A nanobody against a YCII-related protein from Boseongicola

The starting design is a nanobody of 123 residues that rests mainly on its CDR3 loop, with support from CDR1, CDR2 and the framework. Its target is a YCII-related domain-containing protein from Boseongicola, possibly just one domain of it. All structures and outcomes here are computed, and none has been checked by experiment.

Target sequence: MTRMISIARIDPSKKREDWIAEHDAKFGQYATIAGAFAHPEDKNQIAVVMNVTDLDGLRAASRSADGDTFMRERGFIEQLDYFLEA

Starting nanobody: QVQLVESGGGLVQAGGSLRLSCAASGSISNIFLKGWYRQAPGKERELVAAIISSGSTDYADSVKGRFTISRDNAKNTVYLQMNSLKPEDTAVYYCNFDKNGIYRYGSSKGSYWGKGTPVTVSS

Folding the sequences together gives this model.
């Protein structure tokens, strides 16, 4: 299990109230969200802290046809960067 | 700096086949995913097929059993064999190479897209 920070561009108008729970229900076998941080000036950016158990599984699942649709419908636009626990 | 060039699109009758190719012009390292997206007029772009670095593949439900993705790593090329085509497959097909991000990168960083190749399936 590895901690990770993901920086992403989002459409906040598509964000759902329980988006963390929805993410973890969909991708939780690979990673769970431990925290989320807003960008102080750009509402289209979010930073998310995750506990990752299967990094390659998350890569593949989030880019699958089903996973990609799930994320786009909830406002995910693009990954900007990520950092793994050293 | 890197360009992806699609080929093989065109007009085909329902029930027919096409083979799309996508070649990278230039050197790309650390690609995790190679794939095909499509966009029909008035619709959002959708994933059609992907192959990841391990060789594992994934397909949209609407194309499973009809489309096959493959690659030639020596040529930096990805292919989409499209069989039993239906009018609903009509779209512009885009090739995508995506680097080792956790989630999908965008065009500003780590994601490379072709200009698209139109496919029209007539009934």

Residues are numbered sequentially along each chain, with no antibody numbering scheme. CDR3 lies between the target's helices and strands. Its I102 packs against target M4, L55, L58 and Y82, its Y103 reaches target H23, M50 and M71, and the following stretch runs along the target strand containing E78 and Q79. Binder F32, L33 and D98 gather around R63 on a target helix. This design serves as the initial parent sequence.

With F32Y in CDR1, predicted binding is stronger. The phenylalanine lay against target R59, A60 and R63, and the tyrosine stays on both arginines, while binder R104 loses its salt bridge to target D68. An aromatic face pairs well with arginine, and a hydroxyl may suit these polar surroundings, though no new contact explains the gain. F32Y joins the parent sequence.

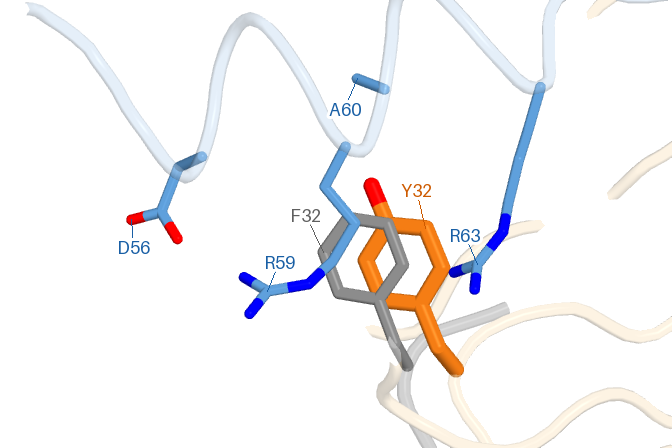
F32Y beside target D56, R59, A60 and R63, with the old side chain in gray, the new one in orange and target residues in blue. Only one of the repeated predictions is pictured each time, with dashes for its possible hydrogen bonds; the text counts only contacts that most of the models share.

S108G, in CDR3, is predicted to weaken binding. The serine hydrogen-bonded to target E78 through both side chain and backbone, whereas glycine makes no lasting contact. Losing the hydroxyl probably loosens this end of the loop, and the parent sequence keeps serine.

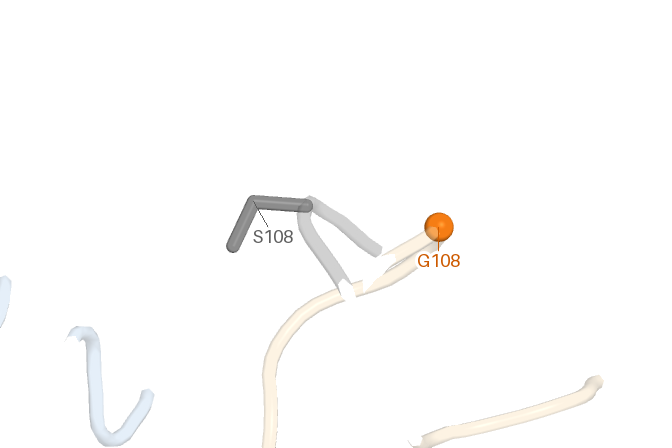
S108G, with the old binder laid onto the new pose and no target residue near enough to draw.

The G106R variant scores far below the parent sequence and is set aside. The glycine's backbone hydrogen-bonded to target E78. Arginine might seem a natural partner for that acid, but the variant has no reliable pose, suggesting that the loop needs glycine's small size or flexibility here.

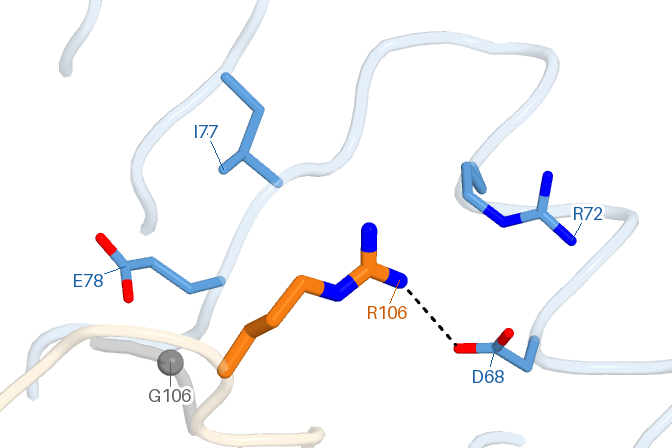
G106R near target D68, R72, I77 and E78.

Predicted binding is much weaker with S108V, which is dropped. Valine cannot replace the hydroxyl's bond to target E78, and the model finds no convincing placement. Since glycine also falls short, the hydroxyl likely matters, and valine's branched bulk may add a further cost.

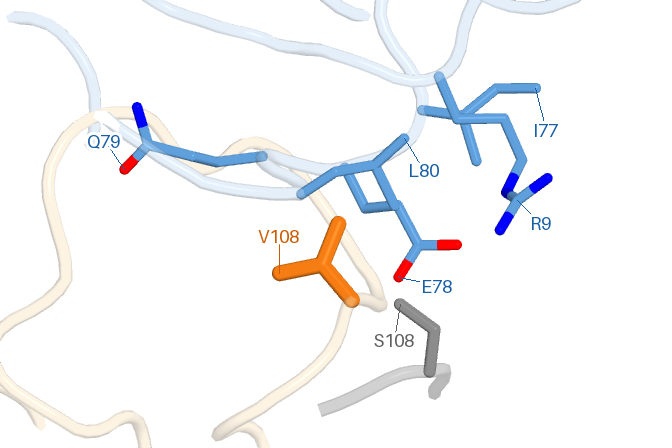
S108V laid onto the earlier design's pose, near target R9, I77, E78, Q79 and L80.

Y32D is predicted to bind worse, so tyrosine stays. The aspartate still touches target R59 and trades packing on R63 for a salt bridge, while binder N100 loses its backbone bond to target Y82. Complementary charge apparently does not repay the loss of a broad ring against the arginines.

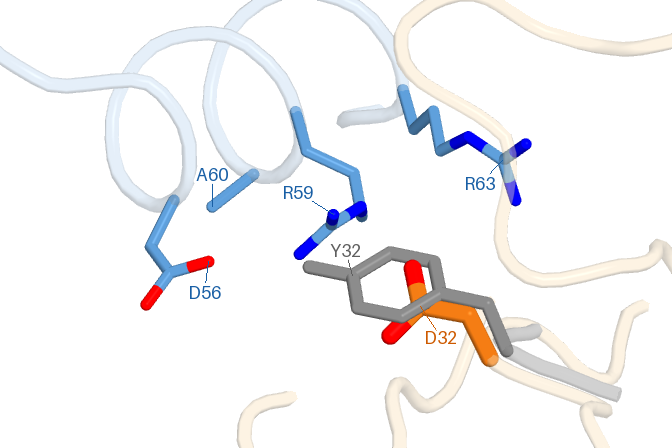
Y32D beside target D56, R59, A60 and R63.

Y103S, in the middle of CDR3, is predicted to diminish binding greatly and is discarded. The tyrosine hydrogen-bonded to target H23 and packed against M50, L58, S62, M71, F76 and Q79. With serine, the complex cannot be modelled confidently. So short a side chain presumably leaves this largely hydrophobic pocket empty and H23 out of reach.

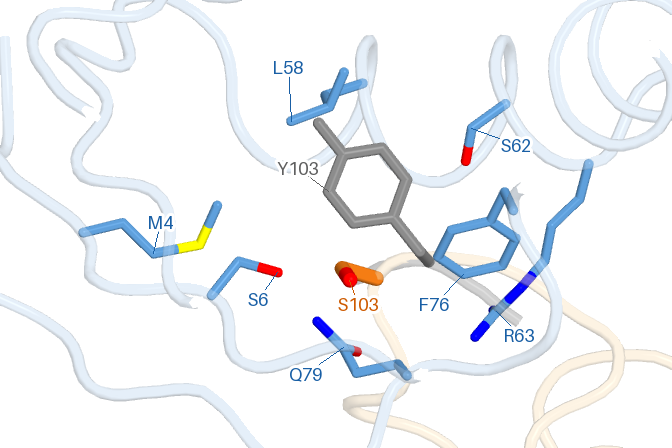
Y103S laid onto the earlier design's pose, among target M4, S6, L58, S62, R63, F76 and Q79.

Next door, I102V scores far below the parent sequence, which retains isoleucine. That residue nestled among target M4, L55, L58 and Y82, with its backbone bonded to Q79. Valine is only one carbon smaller, yet its pose is uncertain, hinting that this hydrophobic patch needs a close fit.

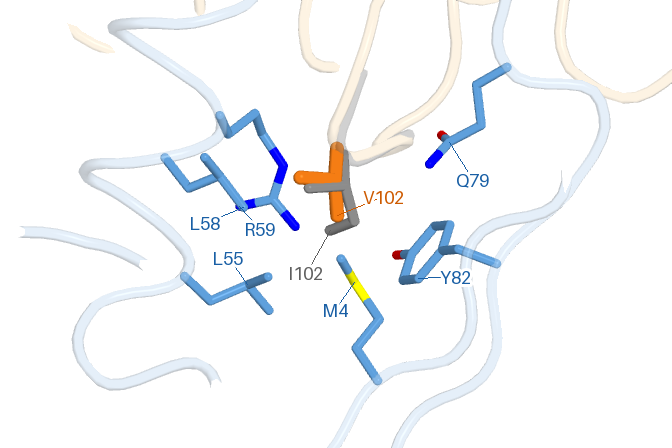
I102V among target M4, L55, L58, R59, Q79 and Y82.

N100G, also in CDR3, is predicted to bind worse and is not kept. Asparagine hydrogen-bonded to target R59 and, through its backbone, to Y82. Glycine only grazes these residues and R63, and binder K109 loses its bond to the backbone of target L80. The amide may help steady the loop.

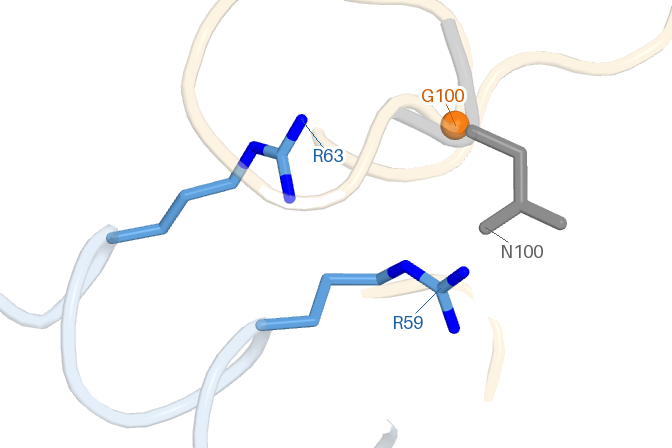
N100G near target R59 and R63.

With D98N, predicted binding is far weaker, and aspartate remains. This CDR3 residue formed a salt bridge with target R63. Asparagine has nearly the same shape but no charge, and it yields no trustworthy pose, which points to the charge as the important feature.

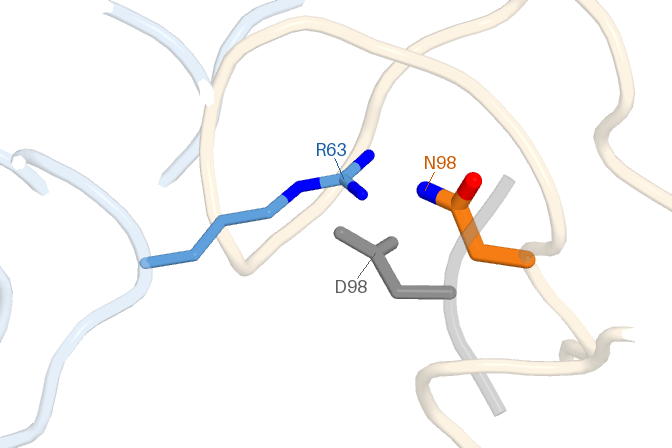
D98N beside target R63.

G101N is predicted to weaken binding sharply and is left behind. The glycine, just ahead of binder I102, used its backbone to hydrogen-bond to target R59 and R63. The asparagine variant has no dependable pose, perhaps because a side chain hinders that close approach.

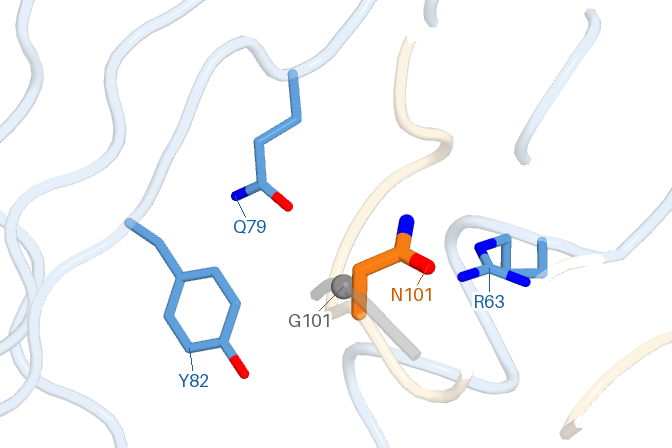
G101N near target R63, Q79 and Y82.

G101F likewise scores far below the parent sequence and is dropped. A ring could in principle stack on the target arginines that glycine's backbone held, but the model settles on no clear arrangement. A hydrophobic side chain seems no more welcome than a polar one.

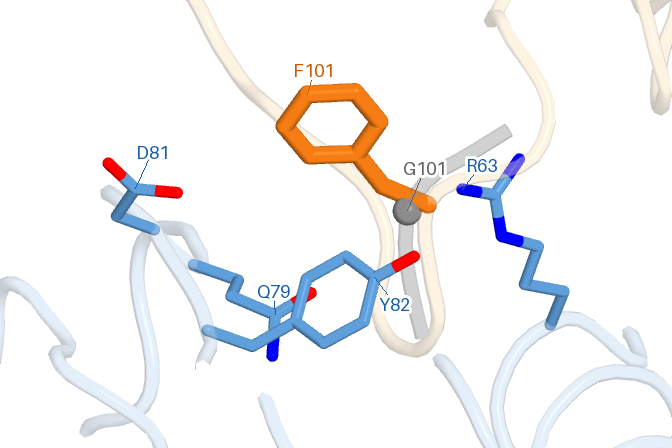
G101F near target R63, Q79, D81 and Y82.

Back in CDR1, Y32R is predicted to bind much worse, and the parent sequence is unchanged. It replaces the ring lying on target R59 and R63 with another positive charge. The pose becomes unreliable, plausibly through both repulsion and lost aromatic packing.

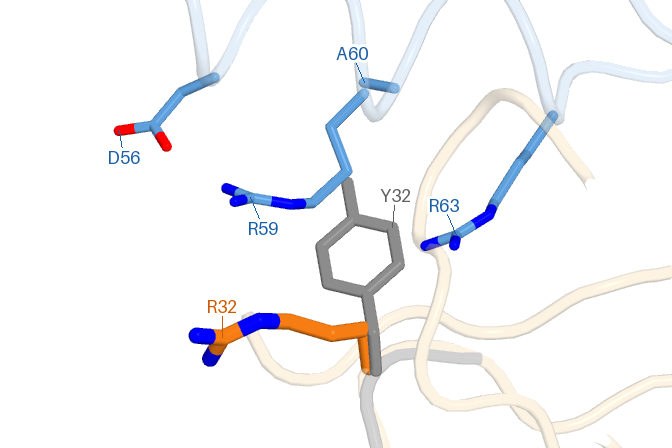
Y32R laid onto the earlier design's pose, beside target D56, R59, A60 and R63.

Predicted binding is far weaker for I102L, which is not retained. Leucine matches isoleucine's size but branches farther from the backbone, and no well-defined complex emerges. Together with valine, it suggests that the patch around target M4, L55 and L58 selects for shape as well as hydrophobicity.

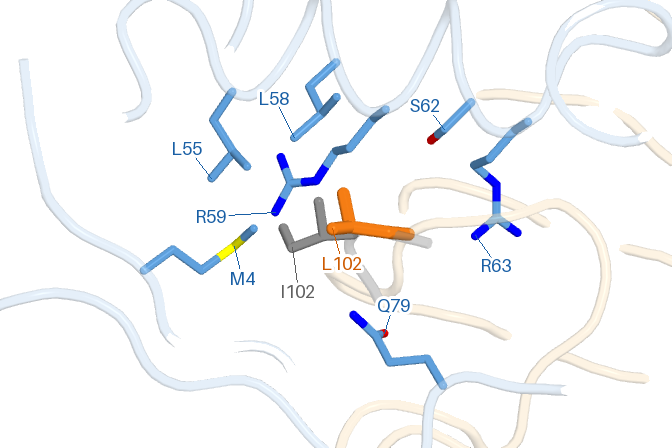
I102L among target M4, L55, L58, R59, S62, R63 and Q79.

S107Y, in CDR3, is predicted to diminish binding severely, so serine stays. The serine only brushed target E78, and its contacts do not explain why the variant lacks a credible pose. A large ring may crowd the loop where it follows the target strand.

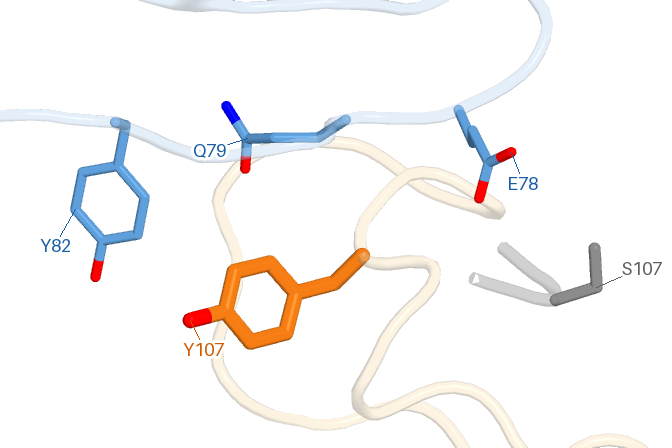
S107Y laid onto the earlier design's pose, near target E78, Q79 and Y82.

The G101D variant scores far below the parent sequence and is also set aside. Although aspartate could attract target R59 and R63, the partners of glycine's backbone, the placement is again uncertain. Neutral, aromatic and acidic replacements all fare badly, implying a need for glycine's compactness or backbone freedom.

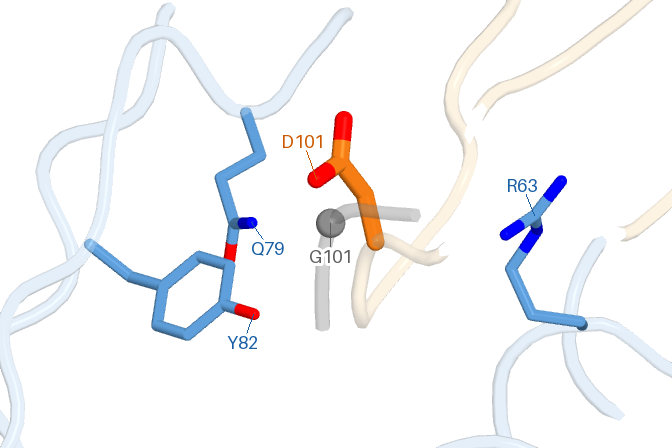
G101D near target R63, Q79 and Y82.

Y32I is predicted to bind far worse and is not adopted. Isoleucine offers no flat face to target R59 and R63, and the model cannot place the variant with confidence. The substitutions here suggest a preference for an aromatic ring that hydrophobicity alone cannot satisfy.

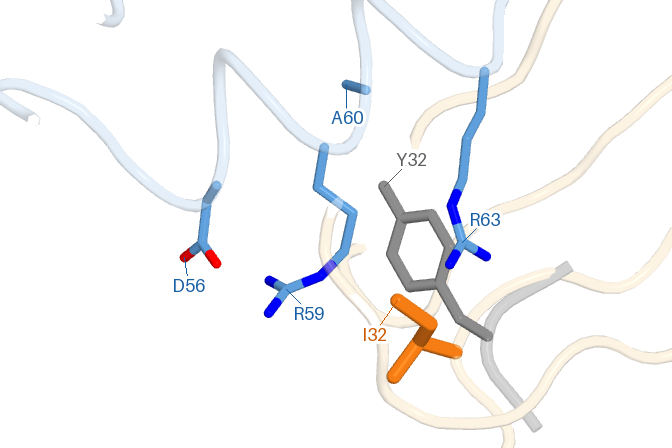
Y32I beside target D56, R59, A60 and R63.

R104Y, in CDR3, is predicted to weaken binding, and arginine stays in the parent sequence. The arginine sat near the like charge of target R72 and shared a backbone hydrogen bond with Q79. Tyrosine instead bonds to target H23 and packs on M50, L58, S62 and M71, the pocket that binder Y103 fills in the parent. Binder Y32 and K99 lose contact with target R63, so a shift of the loop probably outweighs any relief from repulsion.

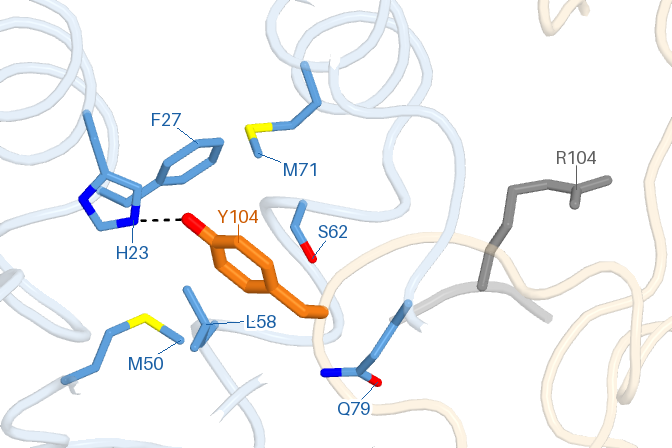
R104Y, with the old binder laid onto the new pose, among target H23, F27, M50, L58, S62, M71 and Q79.

With G106S, predicted binding is much weaker, and glycine is kept. Serine loses the backbone bond to target E78 and merely skims E78 and Q79. Binder S108 and K109 also lose bonds to that strand, although R104 regains its salt bridge with target D68. Even a small side chain appears to disturb this stretch.

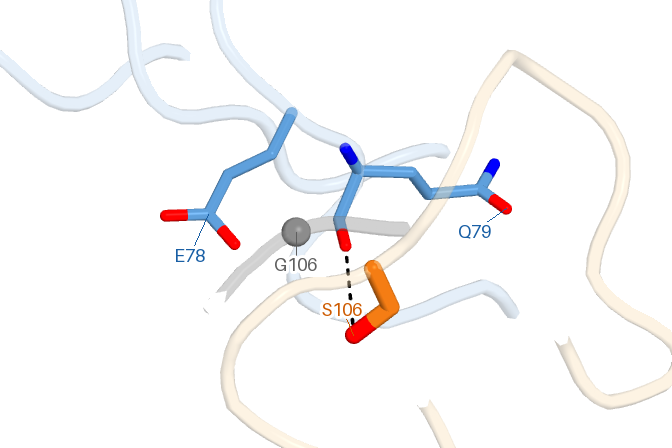
G106S beside target E78 and Q79.

R104V is predicted to boost binding and enters the parent sequence. In place of arginine's backbone bond to target Q79 and its uneasy proximity to R72, valine packs on F76, I77, E78 and Q79. Binder I102 gains contact with target R59, while K99 and N100 lose hydrogen bonds. Valine likely helps by removing the charge and fitting against the strand, whereas tyrosine moved into the neighbouring pocket.

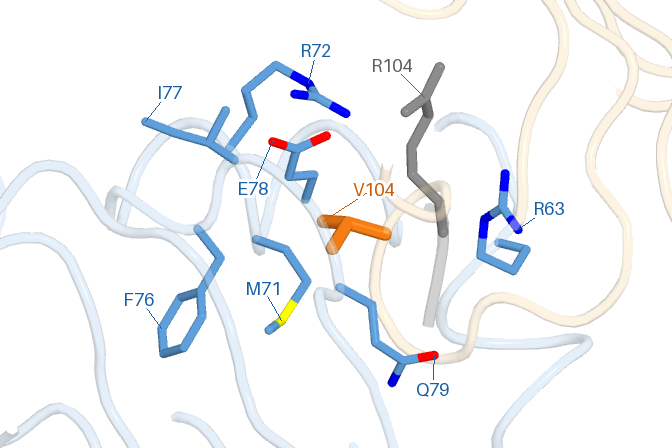
R104V among target R63, M71, R72, F76, I77, E78 and Q79.

The best design overall carries F32Y and R104V. It is predicted to bind far better than the starting design, with moderate confidence in the modelled interface. Its backbone pairs with target Q79 through binder Y105 and S107, and the earlier bonds from G106 and S108 to target E78 no longer appear.

Final nanobody: QVQLVESGGGLVQAGGSLRLSCAASGSISNIYLKGWYRQAPGKERELVAAIISSGSTDYADSVKGRFTISRDNAKNTVYLQMNSLKPEDTAVYYCNFDKNGIYVYGSSKGSYWGKGTPVTVSS

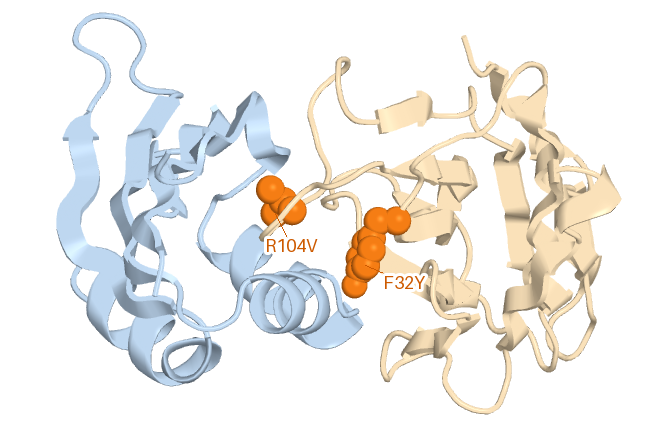
The whole final complex, with the target in pale blue, the binder in pale orange and the side chains changed by F32Y and R104V as orange spheres.

For this target, the predictions favor a binder anchored by isoleucine at 102 against target M4, L55, L58 and Y82, and by tyrosine at 103 in the pocket lined by target H23, M50 and M71. Around target R59 and R63, they favor an aromatic ring at binder position 32, preferably tyrosine, a negative charge at 98 and asparagine at 100. Along the target strand, they favor a compact hydrophobic valine at 104 and, as tested before that substitution, serine at 107 and 108. They argue against adding side chains at glycines 101 and 106, reshaping 102 even subtly, shrinking 103, putting a bulky ring at 104 or 107, or placing positive charge beside the target's arginines.